The target is U6 snRNA-associated Sm-like protein LSm8.

Target sequence: MSTALESYIHRTVAIVTSDGRMIVGTLKGFDQAINLILDESHERVFSSSQGVEQVVLGLYIVRGDNVAVIGEIDEETDSALDLGNIRAEPLNSVVH

Starting antibody Fv, numbered sequentially along its heavy (H:) and light (L:) chains: VH: QVQLVQSGAEVKKPGSSVKVSCKASGYTFTSYDMHWVRQAPGQGLEWMGIIELRGRRTYYNQRFKGRVTITADESTSTAYMELSSLRSEDTAVYYCARNDPRYLTMDYWGQGTLVTVSS VL: DIVMTQTPLSLSVTPGQPASISCRSSQSFSNDIDRMLRHWYLQKPGQSPQLLIYKLSSRASGVPDRFSGSGSGTDFTLKISRVEAEDVGVYYCMQLSFFQYTFGQGTKLEIK

Co-folded model of the target and the binder:
């Protein structure tokens, strides 16, 4: 885990939290418990009736026990998305 | 303009509980997290905990050993801090403070609530 | 838990003279991360605390340029190049680490 996570340092990552949030930001650091420090972050809020809302979070710390998925965002592909036209069901909480 | 208005001063007996409120206005309540910080007379600031208003996660200073409970009511834009099993050393001014997520700083503070614990 | 040691705890300064307040933290990541996590607050007499310096060295809105912050490793410092009467109060350093926010003990600044 930590070796793979080291490769994400300074990269734009997407974090899916156990409570069903998608948080996008630049990974600045992490610890042994996979607590994450993200910079320039926002939450992406999905709904079936409106486009994706981007809620500014800024400098944000995600507790490791709330991390469900970590993935790198391809910035060129992501910047081409029209988030205002994406409709999707809200993310569900992950059963613990 | 951002405002945090706290409930009035309280006098409590040892062993009881106190619940301090912090009503927020001038911003979208659920977009910002809320800290609680206390200050005993003549002493420094002591961080008590934080609530993430989006998702209702709480994180506490371990020094309180589960005596602190932080909650919020979105419909009234009000955060609460409850401290149980009060002792005389819990006499302090209790502050709420909004978390600025850009820098993780406490950018707006309530006026403080004096809680006095005495027999 | 982070332990913050703030020195001095009290400082009496003649107006116009410089002042320096230091903090030592028991925890350091890297200079880049530490810079983002280290702040200073001022509590003027009878008031709630207010943000003074954020991200180690950036001045909050309305803070005069005679205030500066710096640091590296476990140590960071607030300097006032020329103390004025309005600067009286208690200065607190603060550092956070993964949902633990720790204040220093405070430094009371008084005018001689």

All structures and outcomes described here are computed predictions, and none has been measured.

With L:Asp32Glu/L:Leu96Val, the predicted verdict for binding is improvement. In CDR-L1, L:Asp32 has no stable partner, whereas glutamate, one methylene longer, forms a salt bridge with target Lys28. Position L:96 in CDR-L3 only grazes target Ile61 either way. Elsewhere, H:Glu52 settles against target Tyr60 and H:Arg54 against target Val55. The bridge is a plausible cause, though this mutant does not separate the substitutions. Both enter the baseline.

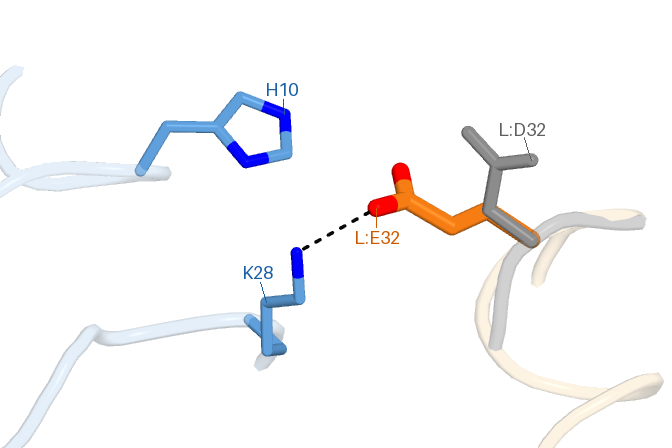
L:Asp32Glu beside target His10 and Lys28, with the old side chain gray, the new one orange and target residues blue. In every panel, a dashed line is a polar contact in that particular model; the text follows the consensus of the predictions, so the two can differ.

The modelled interface of H:Tyr59Phe/H:Leu104Tyr is worse than that of the baseline. Phenylalanine at H:59 in CDR-H2 still rests on target Arg63. Tyrosine at H:104 in CDR-H3 keeps leucine's contacts with target Leu59 and Ile61, adding packing on Tyr60 and a hydrogen bond to the Ile61 backbone. However, H:Glu52 loses its hold on target Tyr60, and H:Arg54 leaves target Val55, so the larger ring may displace useful neighbors. Neither substitution is kept.

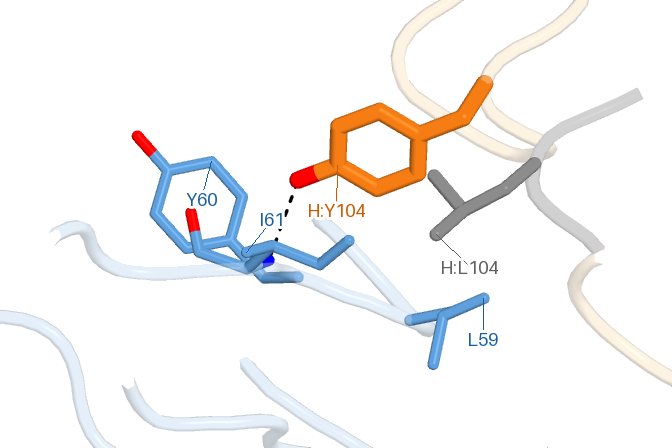
H:Leu104Tyr with target Leu59, Tyr60 and Ile61.

The H:Arg57Ala change is predicted to be roughly neutral for binding. This CDR-H2 arginine lies near target Arg21, another positive charge, while alanine makes no lasting contact. L:Phe99 also picks up target Asn35. Any relief from repulsion seems too small to matter, and the baseline stands.

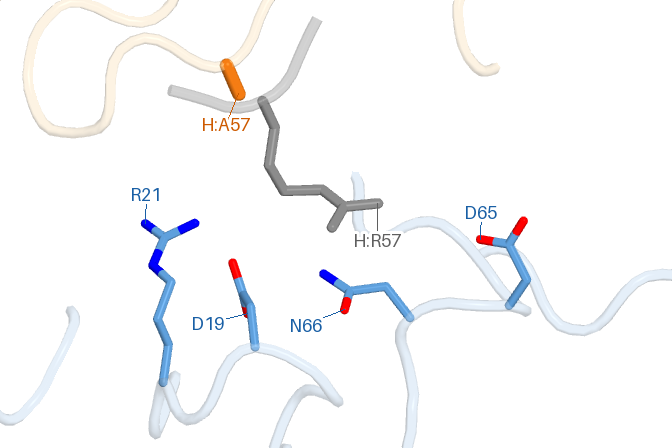
H:Arg57Ala with target Asp19, Arg21, Asp65 and Asn66.

The L:Glu32Phe substitution severely compromises predicted affinity. It removes the carboxylate that pairs with target Lys28, and the mutant cannot be placed reliably, so its contacts are unknown. A bulky, uncharged ring is presumably a poor partner for that lysine. Glutamate stays.

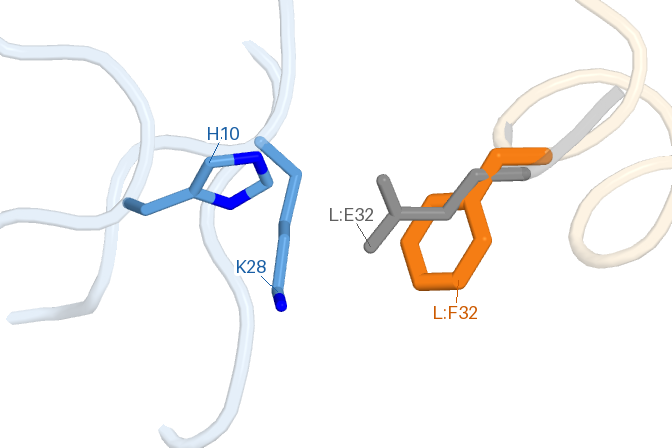
L:Glu32Phe with target His10 and Lys28.

When H:Pro101Val/H:Leu104Asn is introduced into CDR-H3, the modelled complex is weaker. Valine preserves proline's main-chain hydrogen bond with target Leu59 and adds contact with Leu57. Asparagine bonds to the backbone of target Leu59 but gives up leucine's packing on Leu59 and Ile61. Losing that nonpolar cover may be the cost, although the greater flexibility of a loop without proline could also contribute. The pair is dropped.

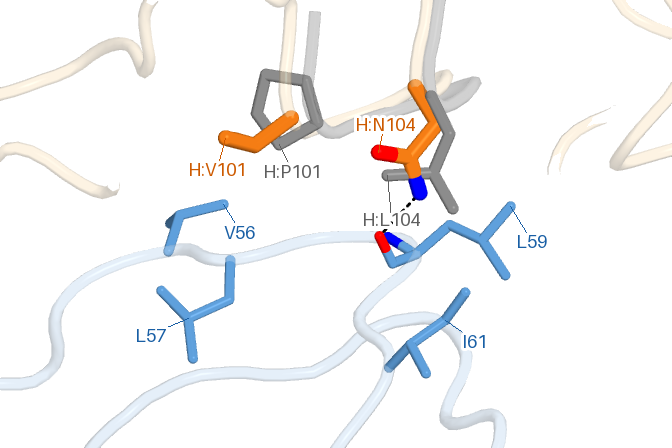
H:Pro101Val/H:Leu104Asn with target Val56, Leu57, Leu59 and Ile61.

If L:Ile33Leu is introduced, a large improvement in binding is expected. Isoleucine at this CDR-L1 position lies against target Lys28, and leucine reaches Ile37 as well. Its neighbors also gain packing: L:Glu32 on target Lys28, L:Met36 on target Asp39 and L:Leu37 on target Ile37. Moving the side-chain branch one carbon outward appears to seat the whole loop better without adding bulk. This mutant becomes the baseline.

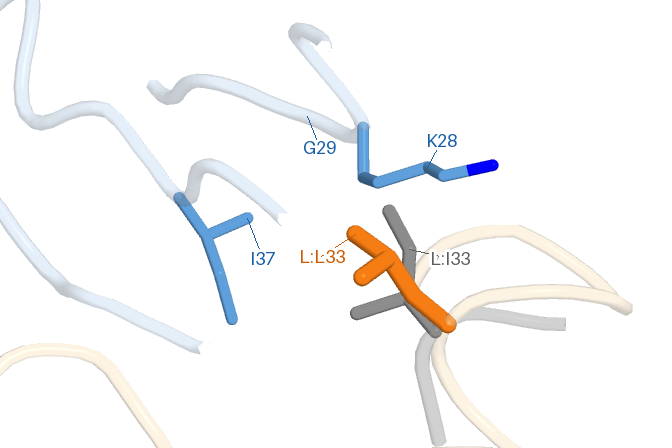
L:Ile33Leu with target Lys28, Gly29 and Ile37.

For H:Thr58Tyr, the computed interface is poorer than the baseline's. Neither residue at this CDR-H2 position engages the target consistently, so the contacts do not explain the loss. Threonine is retained.

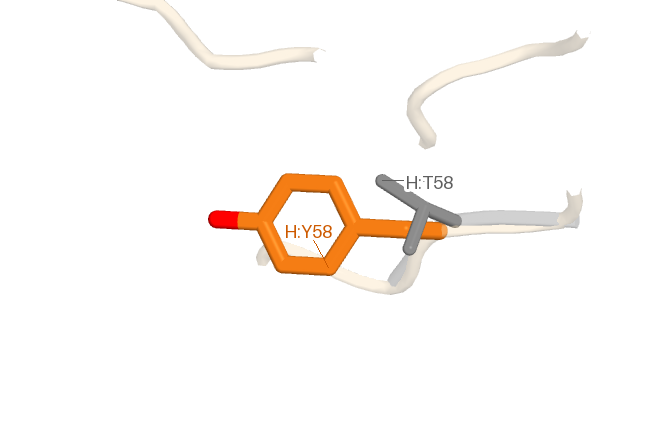
H:Thr58Tyr, with no target residue near enough to be drawn.

The H:Tyr103Asp/L:Phe98Gln change is predicted to hurt binding badly. Position H:103 in CDR-H3 only brushes target Leu59 before and after. In CDR-L3, by contrast, L:Phe98 lies across target Phe30, Asp31, Asn35, Leu36, Ile37 and Ile61, while glutamine merely skims Asp31, Asn35 and Arg63. H:Arg54 also loses its salt bridge to target Glu43, and L:Glu32 its hydrogen bond to target His10 and its packing on Lys28. Stripping the ring from a largely nonpolar patch is the likelier cause, though it is not tested alone. Both substitutions are discarded.

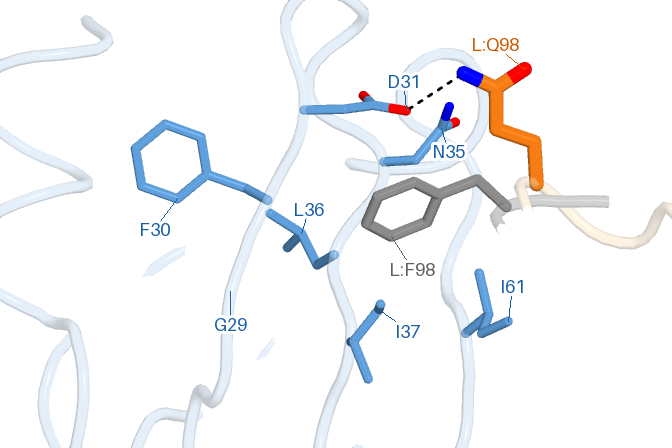
L:Phe98Gln with target Gly29, Phe30, Asp31, Asn35, Leu36, Ile37 and Ile61.

The H:Arg54Lys substitution lowers expected affinity. This CDR-H2 arginine forms a salt bridge with target Glu43 and leans on Val55, whereas lysine keeps only a glancing contact with Val55. Positive charge alone seems insufficient, perhaps because lysine lacks the reach and flat hydrogen-bonding surface of the guanidinium group. The baseline keeps arginine.

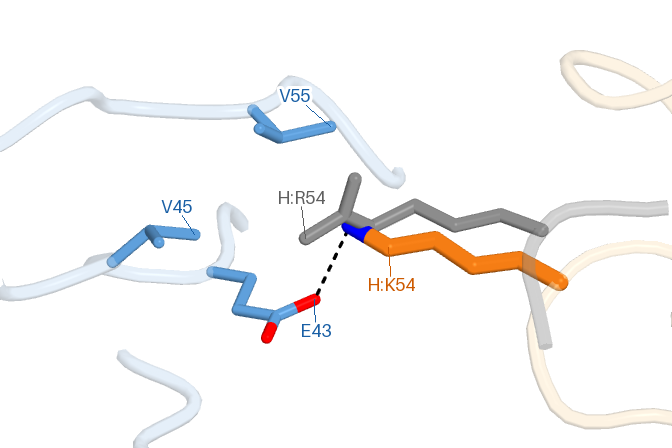
H:Arg54Lys with target Glu43, Val45 and Val55.

With H:Glu52Leu, the predicted complex is much weaker. Glutamate in CDR-H2 both hydrogen-bonds to target Tyr60 and lies against it. The mutant yields no trustworthy structure, but leucine's side chain cannot form that bond, and it probably suits the nearby target Arg21 less well than an acid does. It is not carried forward.

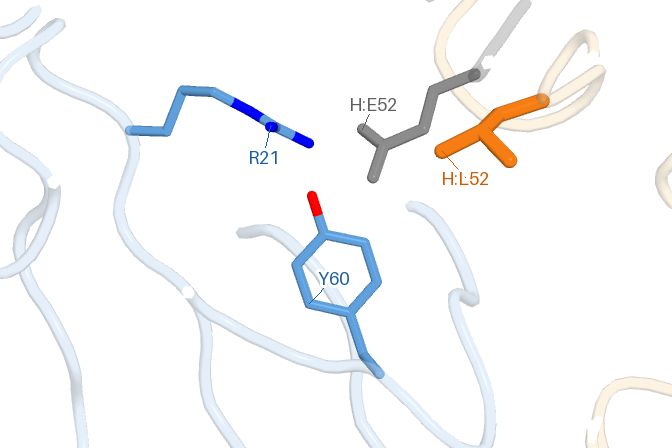
H:Glu52Leu with target Arg21 and Tyr60.

If H:Arg57Lys/H:Pro101Phe is introduced, the computed verdict for binding is impairment. In the current baseline, H:Arg57 forms a salt bridge with target Asp19 despite the neighboring Arg21; lysine touches Asp19 without bridging. Phenylalanine keeps the main-chain bond to target Leu59 and adds packing on Val56 and Leu57, while H:Glu52 gains a bridge to target Arg21. The lost Asp19 bridge or the lost proline may outweigh these additions. The baseline is unchanged.

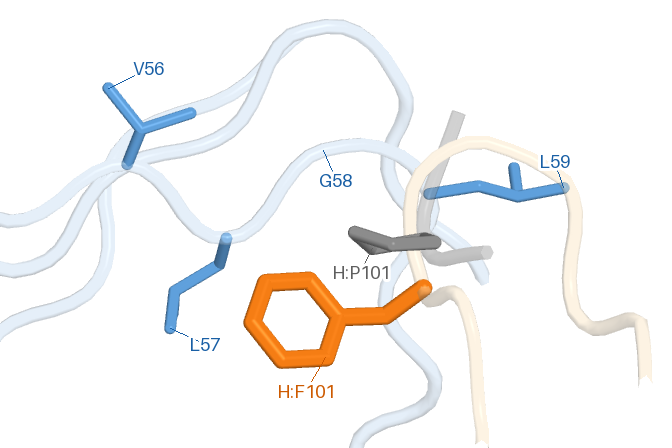
H:Pro101Phe with target Val56, Leu57, Gly58 and Leu59.

The modelled interface of H:Tyr59Asp is about equal to that of the baseline. Tyrosine's packing against target Arg63 gives way to a salt bridge with the same residue. H:Glu52 gains a bridge to target Arg21, but the positive H:Arg54 also comes close to that arginine. Gains and losses appear to cancel, and tyrosine stays.

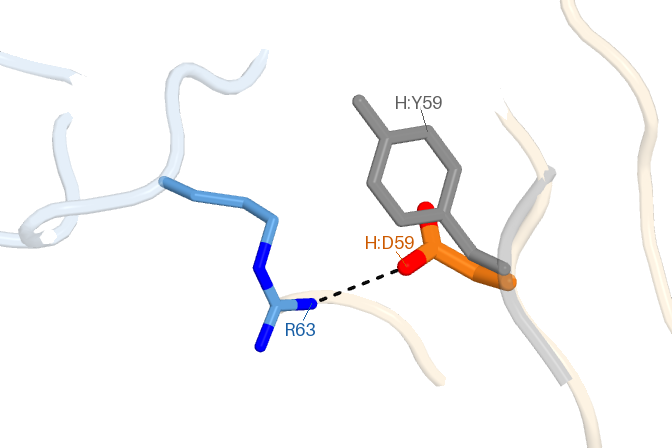
H:Tyr59Asp with target Arg63.

The H:Arg57His change hurts predicted binding. The shorter, mostly neutral histidine scarcely reaches target Asp19 and Arg21, and the Asp19 salt bridge disappears, as does the one between H:Arg54 and target Glu43. Since alanine is tolerated on an earlier baseline, the cost may lie in losing both bridges with nothing in return. Histidine is not adopted.

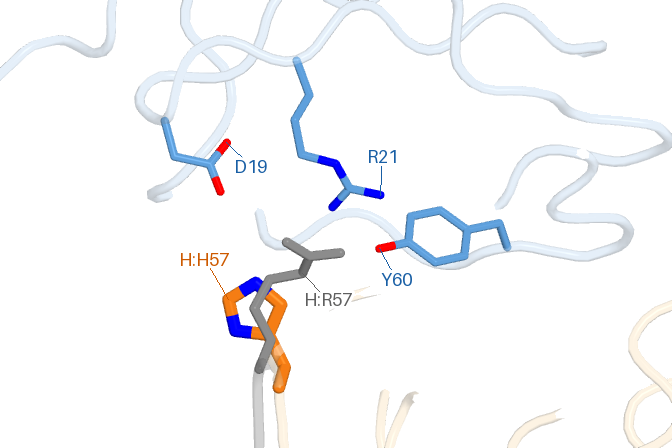
H:Arg57His with target Asp19, Arg21 and Tyr60.

The H:Arg54Lys/L:Glu32Asp mutant has sharply reduced predicted affinity. Lysine again forfeits the bridge to target Glu43 and most of the contact with Val55. Aspartate still pairs with target Lys28, but no longer lies along it or hydrogen-bonds to His10. The drop exceeds that of H:Arg54Lys alone, suggesting that length matters at L:32 as well as charge. Neither substitution is retained.

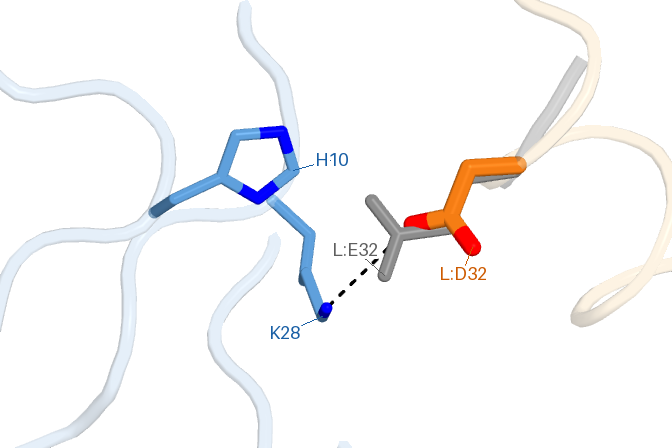
L:Glu32Asp with target His10 and Lys28.

When H:Arg54His/H:Tyr59Glu is introduced, the complex is expected to be about as tight as before. Histidine replaces the salt bridge to target Glu43 with a hydrogen bond and stays against Val55, holding both partners as lysine does not. Glutamate trades packing on target Arg63 for a salt bridge, while H:Arg57 loses its bridge to target Asp19. The exchange looks even, and the baseline remains.

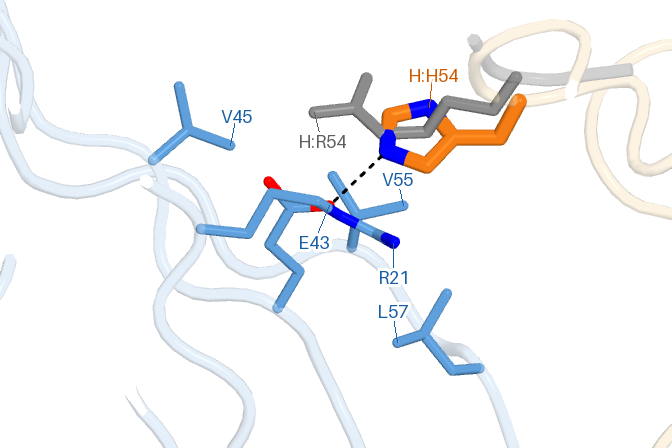
H:Arg54His with target Arg21, Glu43, Val45, Val55 and Leu57.

For H:Arg57Trp, the prediction is essentially no change in binding. Tryptophan gives up the bridge to target Asp19, removes the like charge near Arg21 and rests on Arg63 and Asn66. H:Arg54 shifts from target Glu43 and Val55 to Leu57, packing there and bonding to its backbone, and L:Leu37 leaves target Ile37. Unlike histidine at H:57, tryptophan brings new contacts that may repay the lost ones. The baseline keeps arginine.

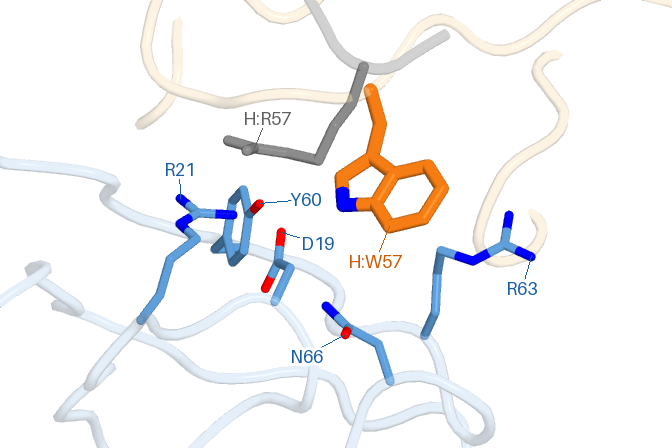
H:Arg57Trp with target Asp19, Arg21, Tyr60, Arg63 and Asn66.

The computed interface of H:Arg102Tyr/L:Leu33Glu is far worse than the baseline's. In CDR-H3, H:Arg102 hardly meets target Leu59, while tyrosine lies against Val56 and Gly58. Glutamate at L:33 stays on target Lys28 without forming a salt bridge and loses Ile37, and L:Glu32 loses its bond to target His10. A charge in leucine's nonpolar seat is a reasonable suspect, but the tyrosine cannot be cleared. Both are set aside.

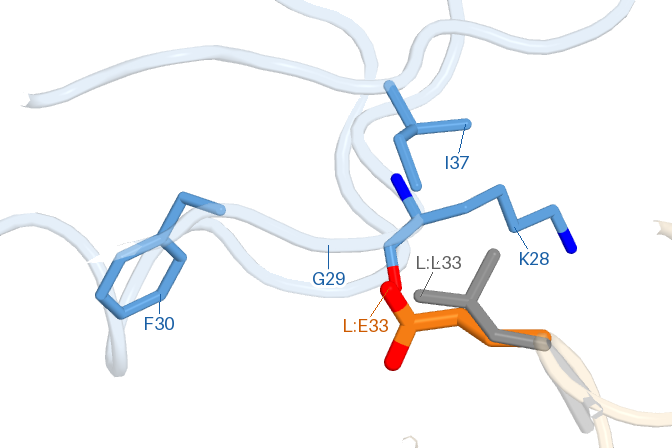
L:Leu33Glu with target Lys28, Gly29, Phe30 and Ile37.

The L:Phe99Thr substitution boosts predicted affinity. Phenylalanine in CDR-L3 contacts target Asn35, Ile61 and Arg63. Threonine keeps only Arg63 but adds a backbone hydrogen bond with it, and the adjacent L:Phe98 gains contact with target Gly29. The smaller residue may let the loop and its remaining phenylalanine settle more favorably. This mutant becomes the baseline.

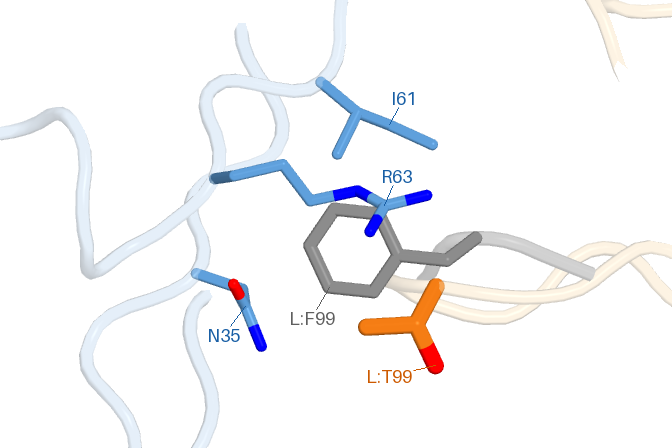
L:Phe99Thr with target Asn35, Ile61 and Arg63.

The best design overall carries L:Asp32Glu/L:Ile33Leu/L:Leu96Val/L:Phe99Thr. It is predicted to bind far better than the start, and its interface is modelled with confidence.

Final sequence: VH: QVQLVQSGAEVKKPGSSVKVSCKASGYTFTSYDMHWVRQAPGQGLEWMGIIELRGRRTYYNQRFKGRVTITADESTSTAYMELSSLRSEDTAVYYCARNDPRYLTMDYWGQGTLVTVSS VL: DIVMTQTPLSLSVTPGQPASISCRSSQSFSNELDRMLRHWYLQKPGQSPQLLIYKLSSRASGVPDRFSGSGSGTDFTLKISRVEAEDVGVYYCMQVSFTQYTFGQGTKLEIK

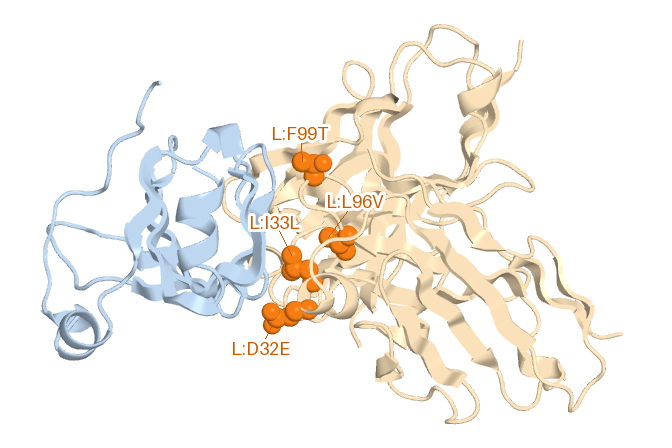
The whole final complex, with the target pale blue, the binder pale orange and the side chains that differ from the start as orange spheres.

The predictions favor a binder that covers LSm8's nonpolar strand surface and meets the surrounding polar residues with side chains of suitable reach. On the light chain, that means glutamate at L:32 for target Lys28 and His10, and leucine at L:33 for target Lys28 and Ile37. Phenylalanine at L:98 appears to anchor the patch around target Phe30 and Ile37, with the smaller threonine preferred beside it at L:99, against target Arg63. Valine at L:96 has no separately demonstrated benefit.

On the heavy chain, they favor glutamate at H:52 for target Tyr60, and a residue at H:54 that engages both target Glu43 and Val55, such as arginine or possibly histidine. Proline at H:101 and leucine at H:104 are worth keeping along target Leu59 and Ile61, although that evidence, as for L:98, comes from paired substitutions. There is more latitude at H:59, where tyrosine or an acid can meet target Arg63, and at H:57, which tolerates alanine or tryptophan but not histidine.

The predictions argue against hydrophobic replacements for the acids at L:32 and H:52, lysine at H:54, tyrosine at H:58, and probably polar residues at L:33, L:98 and H:104. Extra bulk in CDR-H3 adds contacts without improving any mutant that carries it. The modelled gains instead accompany modest changes of length, branching and size in the light-chain loops.